# Editing a nanobody against COX assembly mitochondrial protein

Target, COX assembly mitochondrial protein from Phaffomycetaceae: MDKHNEKLPVWMLTPGEEKEARKRWKDYAYHQCDDAVKKFAECSKAAGLKVLFQCTDARDAMNACILKYQGPGELDRQRRILIAEKQSKLAEQK

Starting nanobody (numbered sequentially, like the target): QVQLQESGGGLVQPGGSLRLSCAASGSTDNILYMGWYRQVPGKERELVATIIFVGITNFADSARGRFTISRGNAKNTVYLQMNNLKPEDTAVYYCWSEGLFSPGKKTWGQGTQVTVSS

Backbone model:
Amino acid sequence: MDKHNEKLPVWMLTPGEEKEARKRWKDYAYHQCDDAVKKFAECSKAAGLKVLFQCTDARDAMNACILKYQGPGELDRQRRILIAEKQSKLAEQK
Amino acid sequence: QVQLQESGGGLVQPGGSLRLSCAASGSTDNILYMGWYRQVPGKERELVATIIFVGITNFADSARGRFTISRGNAKNTVYLQMNNLKPEDTAVYYCWSEGLFSPGKKTWGQGTQVTVSS
């Protein structure tokens, strides 16, 4: 009996896999919001220390974008992607 | 949420150097800013240096050219290297941070004393 297949259902992530899902979840949002992040970065370069009160529109736009894509539903989607990758790897071993 | 722990303060002669450290712990998700303020008794805290999450650094005019700010390997530790220290740099130095999702809400460390005196 292969103990690997009996320890956890393939749909249940290990703690390490959960960390990976959370990393992908954060990375996804920043990738989707690349333009907003770049606009904030450009404003930050120009503003110097004034970034704390001058770039608030760019910051708030970036924040709103990231919140849009970093919702709990997106975390569940990233978990499902990892589960599908586990299933695909197991199928390849057959 | 985030806890900040400063270290590295002390007494130094004019022209000397000190390196301050600030370690962030707890919920360190999406830190937007980290940096340093300083406060002389009887005055408001003044911003000294910032580092934002994309790595851009900025300095007050009084610190420019003498201080550098950097991030450690784990990205949750920030260092302030202070060179060519002057008596007017004497202050309590506070680490601070601000999260992306809590704009305007600053988290402060306990402060570390820097004294520049002969």

All structures and binding outcomes here are computed from models of the complex, not measured.

## Trial 1: I52V and E98K

Binder I52 (CDR2) grazes target F40 and S44, and binder E98 (CDR3) grazes target R59. Relative to the baseline, the best design so far, the variant is predicted to reduce binding. It has no reliable pose, though lysine near arginine may be repulsive. The starting design remains the baseline.

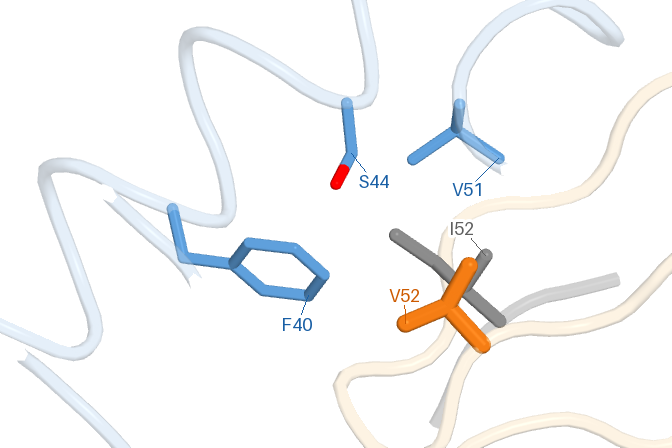
I52V near target F40, S44 and V51, with the old side chain gray, the new one orange and target residues blue. The close-ups each come from a single predicted structure, whose polar contacts are dashed; a bond that most other predictions lack is treated as absent in the text.

## Trial 2: Y33S and F101W

Binder Y33 (CDR1) packs against target F40, V51 and L52 and hydrogen-bonds to the V51 backbone. Binder F101 (CDR3) rests on target N63 and L67. The predicted effect is strongly unfavorable, and both edits are dropped. No dependable pose emerges; serine may leave the hydrophobic patch uncovered, or tryptophan may be too large.

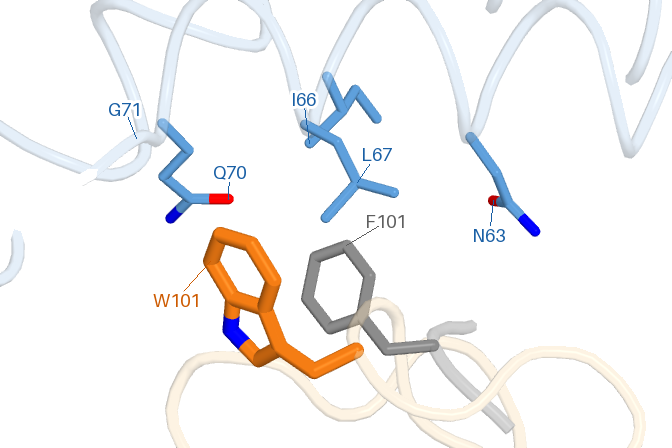
F101W near target N63, I66 and L67.

## Trial 3: N58D and L100F

Binder N58 (CDR2) touches target G48 and L49, hydrogen-bonding to the G48 backbone. Binder L100 (CDR3) touches target I66 and bonds through its backbone to target N63. The edits leave the modelled hold about as it was. D58 bonds to the L49 backbone instead, and F100 extends to target M62, without evident net benefit. The baseline stays.

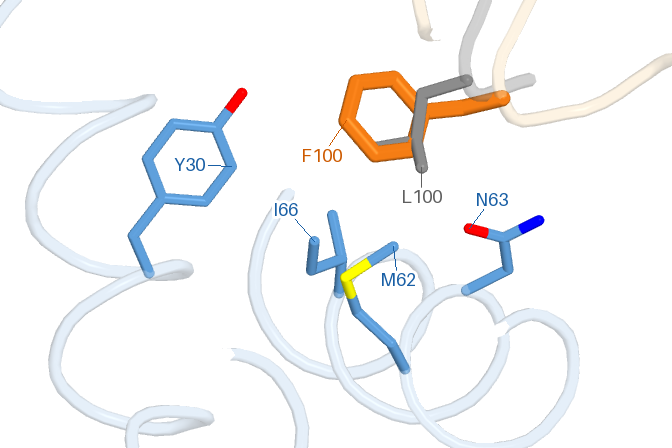
L100F near target M62, N63 and I66.

## Trial 4: F53Y and N58L

In CDR2, binder F53 lies against target Y30, V37, F40 and M62, while N58 bonds to the backbone of target G48. The computed result is much tighter binding, making this the baseline.

Y53 now lies against target K26 and Y30, and binder V54 also reaches Y30. L58 touches G48 without the hydrogen bond, and binder Y33 loses its bond to target V51. The added hydroxyl may favor the ring's more polar surroundings, but neither edit is tested alone.

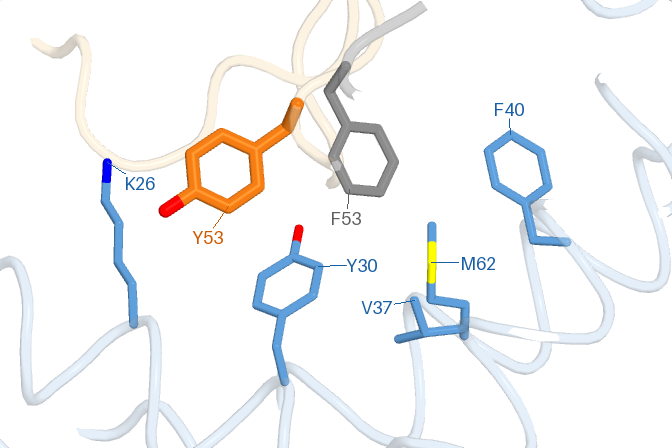
F53Y near target K26, Y30, V37, F40 and M62.

## Trial 5: D29S and Y33N

In CDR1, binder D29 forms salt bridges with target R22 and K26, and Y33 covers target V51 and L52. These edits are predicted to reduce binding sharply and are discarded. The pose is uncertain, but losing both a complementary charge and an aromatic ring plausibly explains the result.

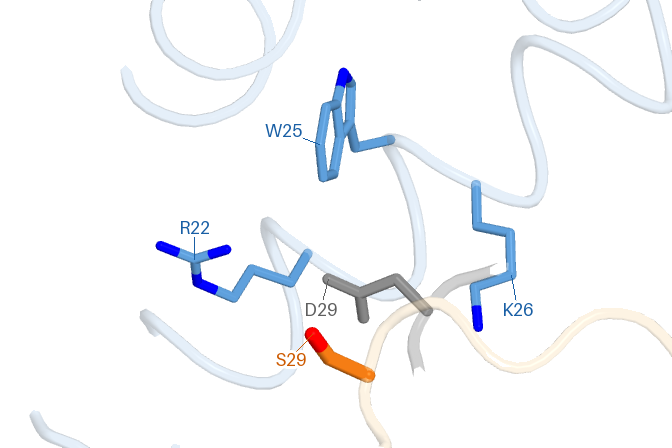
D29S near target R22, W25 and K26.

## Trial 6: T28V and F59G

Binder T28 (CDR1) only brushes target K26, as binder F59 (CDR2) does target L49. The prediction is roughly neutral, so the baseline stands. Neither new residue holds a steady contact, and nearby packing shifts toward target F40 and away from Y30. Both positions seem peripheral.

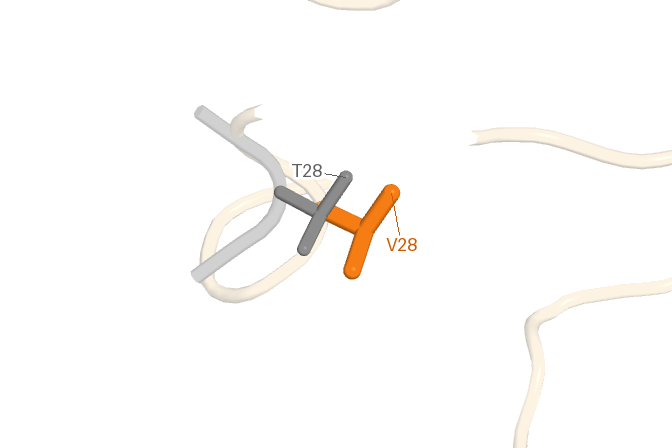
T28V, with no target residue close enough to draw.

## Trial 7: Y33F and V54F

Binder Y33 covers target V51 and L52, and binder V54 (CDR2) touches target Y30 and V37. The pair tightens the modelled hold and becomes the baseline.

F33 keeps the same partners, suggesting the hydroxyl is dispensable. F54 extends to target F40 and A41, plausibly filling hydrophobic space near where F53 originally sat. Binder L32 also gains target M62, and binder E98 forms a salt bridge with target R59.

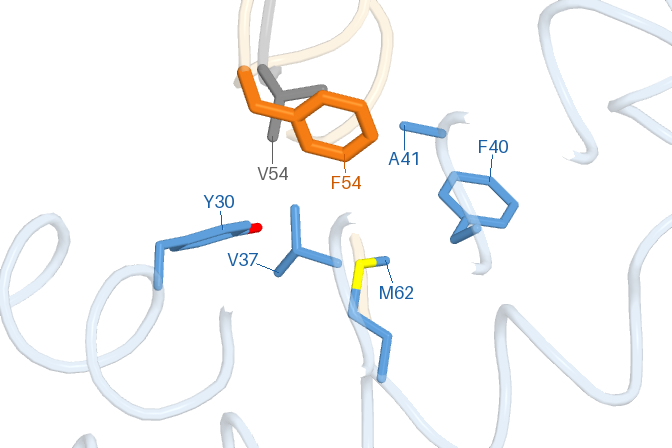
V54F near target Y30, V37, F40 and A41.

## Trial 8: I56W and P103R

Binder I56 (CDR2) sits against target A41 and K45, and binder P103 (CDR3) against target R59. Computed binding is much weaker, and neither edit is kept. W56 retains the same partners, but binder F54 loses A41. R103 forms a salt bridge with target D60 yet lies close to the positive R59. Repulsion, crowding or the loss of proline's rigidity could be responsible.

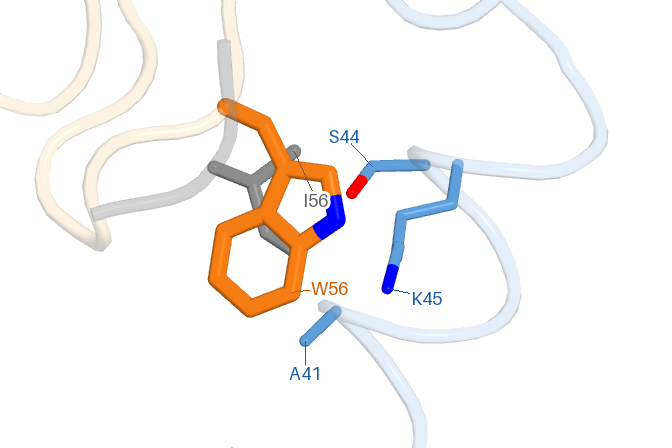
I56W near target A41, S44 and K45.

## Trial 9: N30D and I56V

Binder N30 (CDR1) hydrogen-bonds to target Q70, and binder I56 touches target A41 and K45. The variant is predicted to improve binding and becomes the baseline.

D30 only skims target K26, and V56 keeps just K45. The backbones of binder D29 and I31 gain hydrogen bonds to K26, while some contacts elsewhere lapse. An extra negative charge may help seat CDR1 beside this basic stretch, though the edits' shares are unresolved.

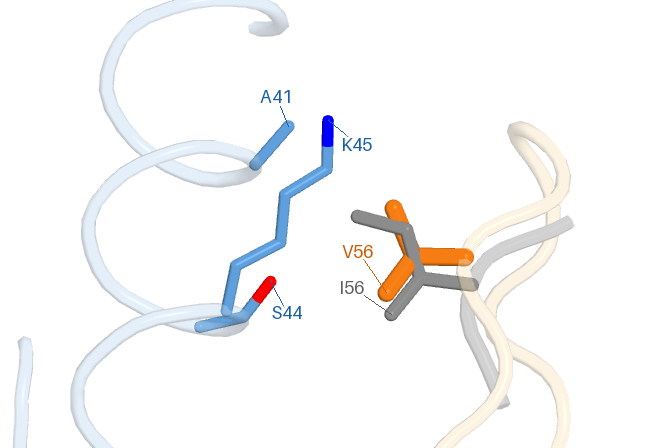
I56V near target A41, S44 and K45.

## Trial 10: I31W and P103D

Binder I31 (CDR1) bonds through its backbone to target K26, and binder P103 grazes target R59. The prediction is unfavorable, so the baseline stays. W31 keeps the backbone bond, D103 finds no steady partner, and binder framework residue K75 loses its salt bridge to target D27. That loss may matter, as neither new side chain adds a contact.

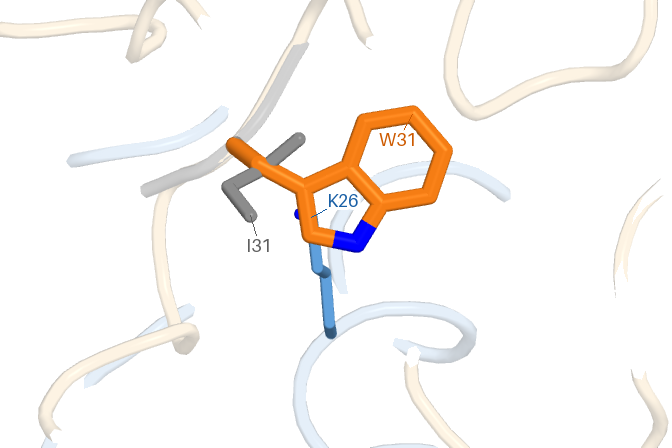
I31W near target K26.

## Trial 11: Y53K and E98P

Binder Y53 packs against target K26 and Y30 and hydrogen-bonds to target D27, while binder E98 pairs with target R59. The edits leave the predicted hold far looser and are dropped. No trustworthy pose results. Lysine would bring positive charge toward K26, and proline removes a salt bridge and may distort CDR3.

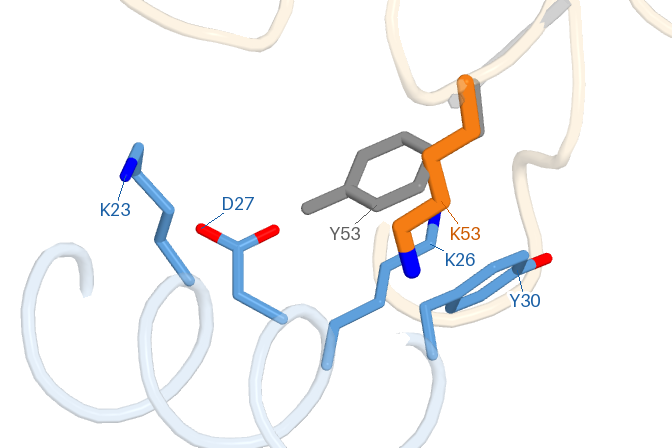
Y53K, laid onto the earlier design's pose, near target K26, D27 and Y30.

## Trial 12: E98K and L100F

Binder E98 pairs with target R59, and binder L100 rests on target N63 and I66. Computed binding is much weaker, leaving the baseline in place. K98 puts like charge beside R59, while F100 packs against target Y30, M62 and I66. Since L100F appeared in the neutral pair of trial 3, the charge reversal is the likelier cause.

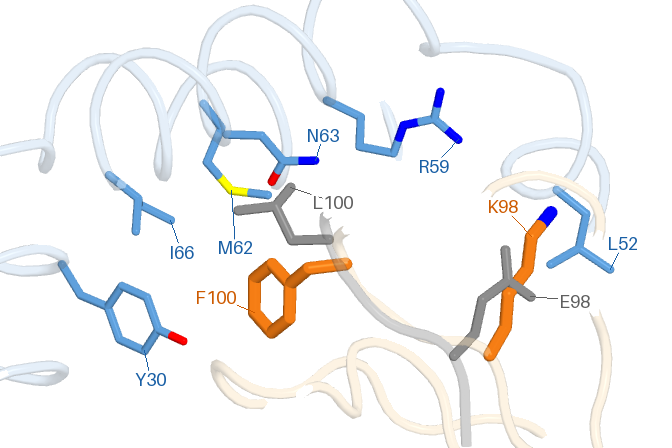
E98K and L100F near target Y30, R59, M62 and I66.

## Trial 13: V56D and E98Y

Binder V56 touches target K45, and binder E98 pairs with target R59. The variant is predicted to reduce binding greatly and is set aside. Its pose is unresolved. Tyrosine cannot form the salt bridge, and aspartate may suit the hydrocarbon stem of K45 less well than valine.

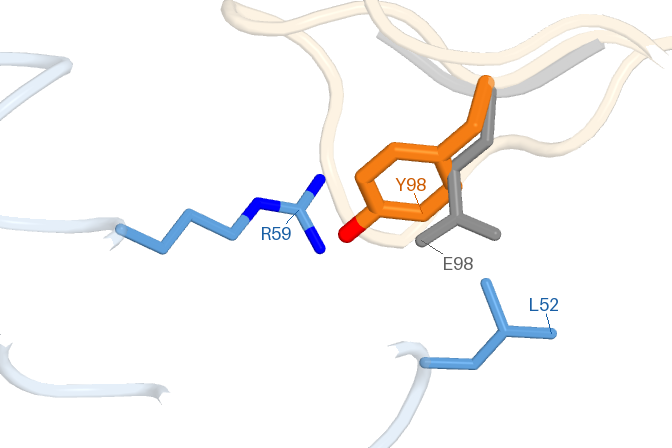
E98Y, laid onto the earlier design's pose, near target L52 and R59.

## Trial 14: L32N and P103V

Binder L32 (CDR1) nestles against target F40 and M62, while binder P103 grazes target R59. The predicted effect is strongly unfavorable, and the baseline stays. The model finds no reliable pose. A polar amide would fit that nonpolar patch poorly, and losing proline may loosen CDR3.

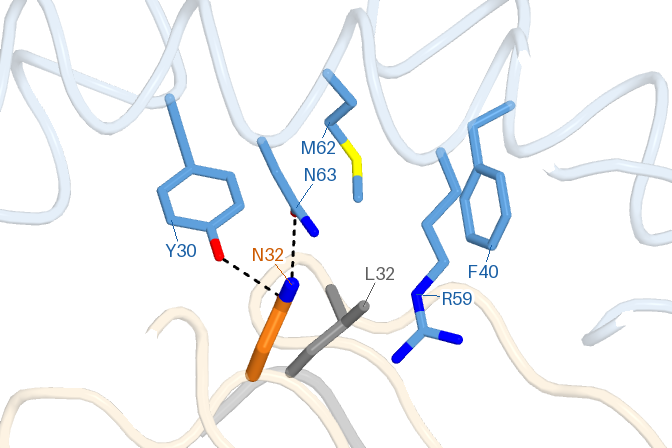
L32N near target F40, R59 and M62.

## Trial 15: D29Y and E98D

Binder D29 pairs with target R22, touches W25 and bonds through its backbone to K26. Binder E98 pairs with target R59. The modelled hold becomes far looser, so both edits are dropped. Y29 keeps only the backbone bond, D98 scarcely reaches R59, and binder K75 loses target D27. Lost salt bridges are the likely cost, and at 98 length seems to matter alongside charge.

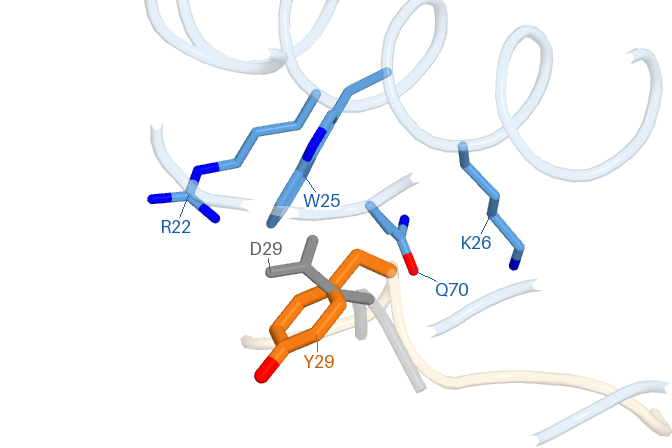
D29Y near target R22, W25 and K26.

## Trial 16: F33L and G99F

Binder F33 covers target V51 and L52, and binder G99 (CDR3) bonds through its backbone to target R59. Computed binding is much weaker, and the baseline stands. L33 only brushes L52, and binder framework residue L47 loses it. F99 keeps the backbone bond without adding packing. Position 33 probably needs a ring's reach, though replacing glycine could also strain CDR3.

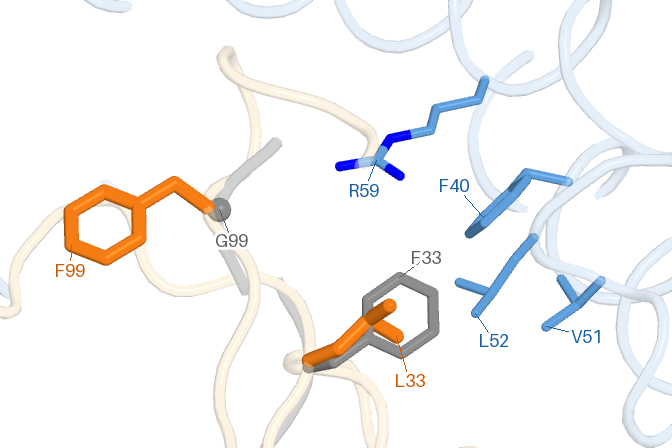
F33L and G99F near target V51, L52 and R59.

## Trial 17: Y53F and L58N

Binder Y53 touches target K26 and Y30 and bonds to D27, while binder L58 touches target G48. Restoring the starting residues is predicted to reduce binding sharply, so the baseline stays. F53 keeps its packing but loses the D27 bond, and binder F54 loses Y30. N58 regains its bond to the G48 backbone, apparently without compensating. This supports the trial 4 pair without separating its members.

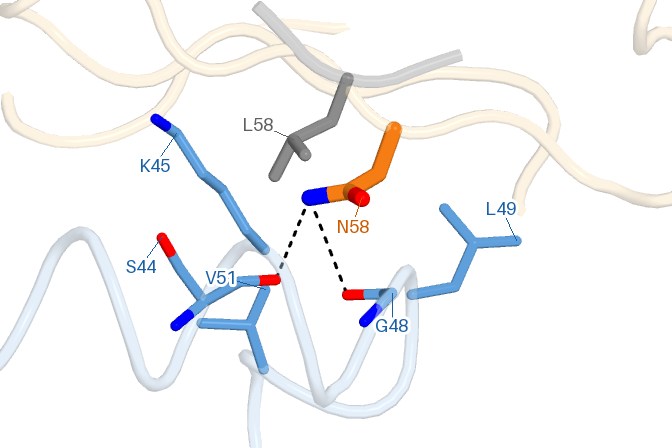
L58N near target G48, L49 and V51.

## Trial 18: I52T and E98A

Binder I52 packs against target F40, and binder E98 pairs with target R59. The prediction is strongly unfavorable, and neither edit is kept. Without a dependable pose, the likely explanation is reduced hydrophobic contact, the missing salt bridge, or both.

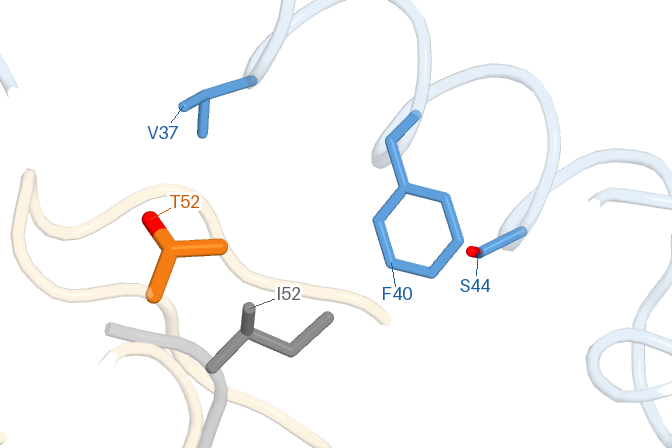
I52T near target V37, F40 and S44.

## What this target wants from a binder

The best design comes from trial 9 and carries N30D, Y33F, F53Y, V54F, I56V and N58L. It is predicted to bind far better than the start, with a confidently modelled interface.

Final sequence: QVQLQESGGGLVQPGGSLRLSCAASGSTDDILFMGWYRQVPGKERELVATIIYFGVTLFADSARGRFTISRGNAKNTVYLQMNNLKPEDTAVYYCWSEGLFSPGKKTWGQGTQVTVSS

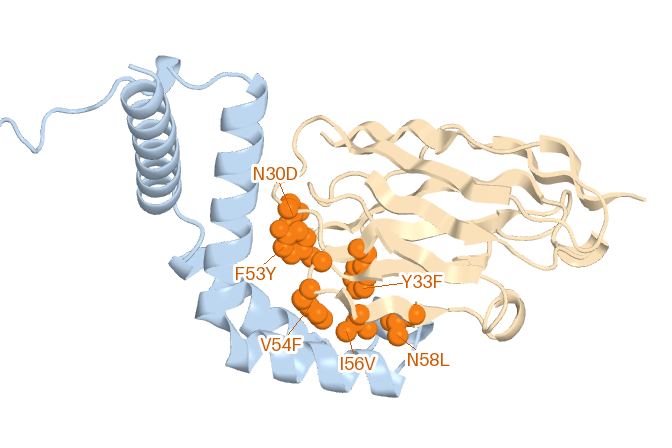
The whole final complex, with the target pale blue, the binder pale orange and side chains that differ from the start as orange spheres.

The predictions favor a hydrophobic center. Binder L32, I52 and F54 gather around target F40, with F54 also spanning Y30, V37, A41 and M62. An aromatic ring at binder 33, joined by L47 and W96, covers the patch at target V51 and L52. Binder L100 and F101 lie along target N63, I66 and L67, while aliphatic V56 and L58 meet target K45 and G48.

Around this center, they favor matched polar groups: binder D29 for target R22, the longer acid E98 for target R59, and binder Y53 and K75 for target D27. Binder backbone groups bond to target K26 and R59.

They argue against positive charge near target R59, small or polar replacements at binder 32, 33 and 52, and replacing D29, E98 or P103. Bulk that finds no new partner also appears unhelpful. Because every trial pairs its edits, these preferences for individual positions remain inferences.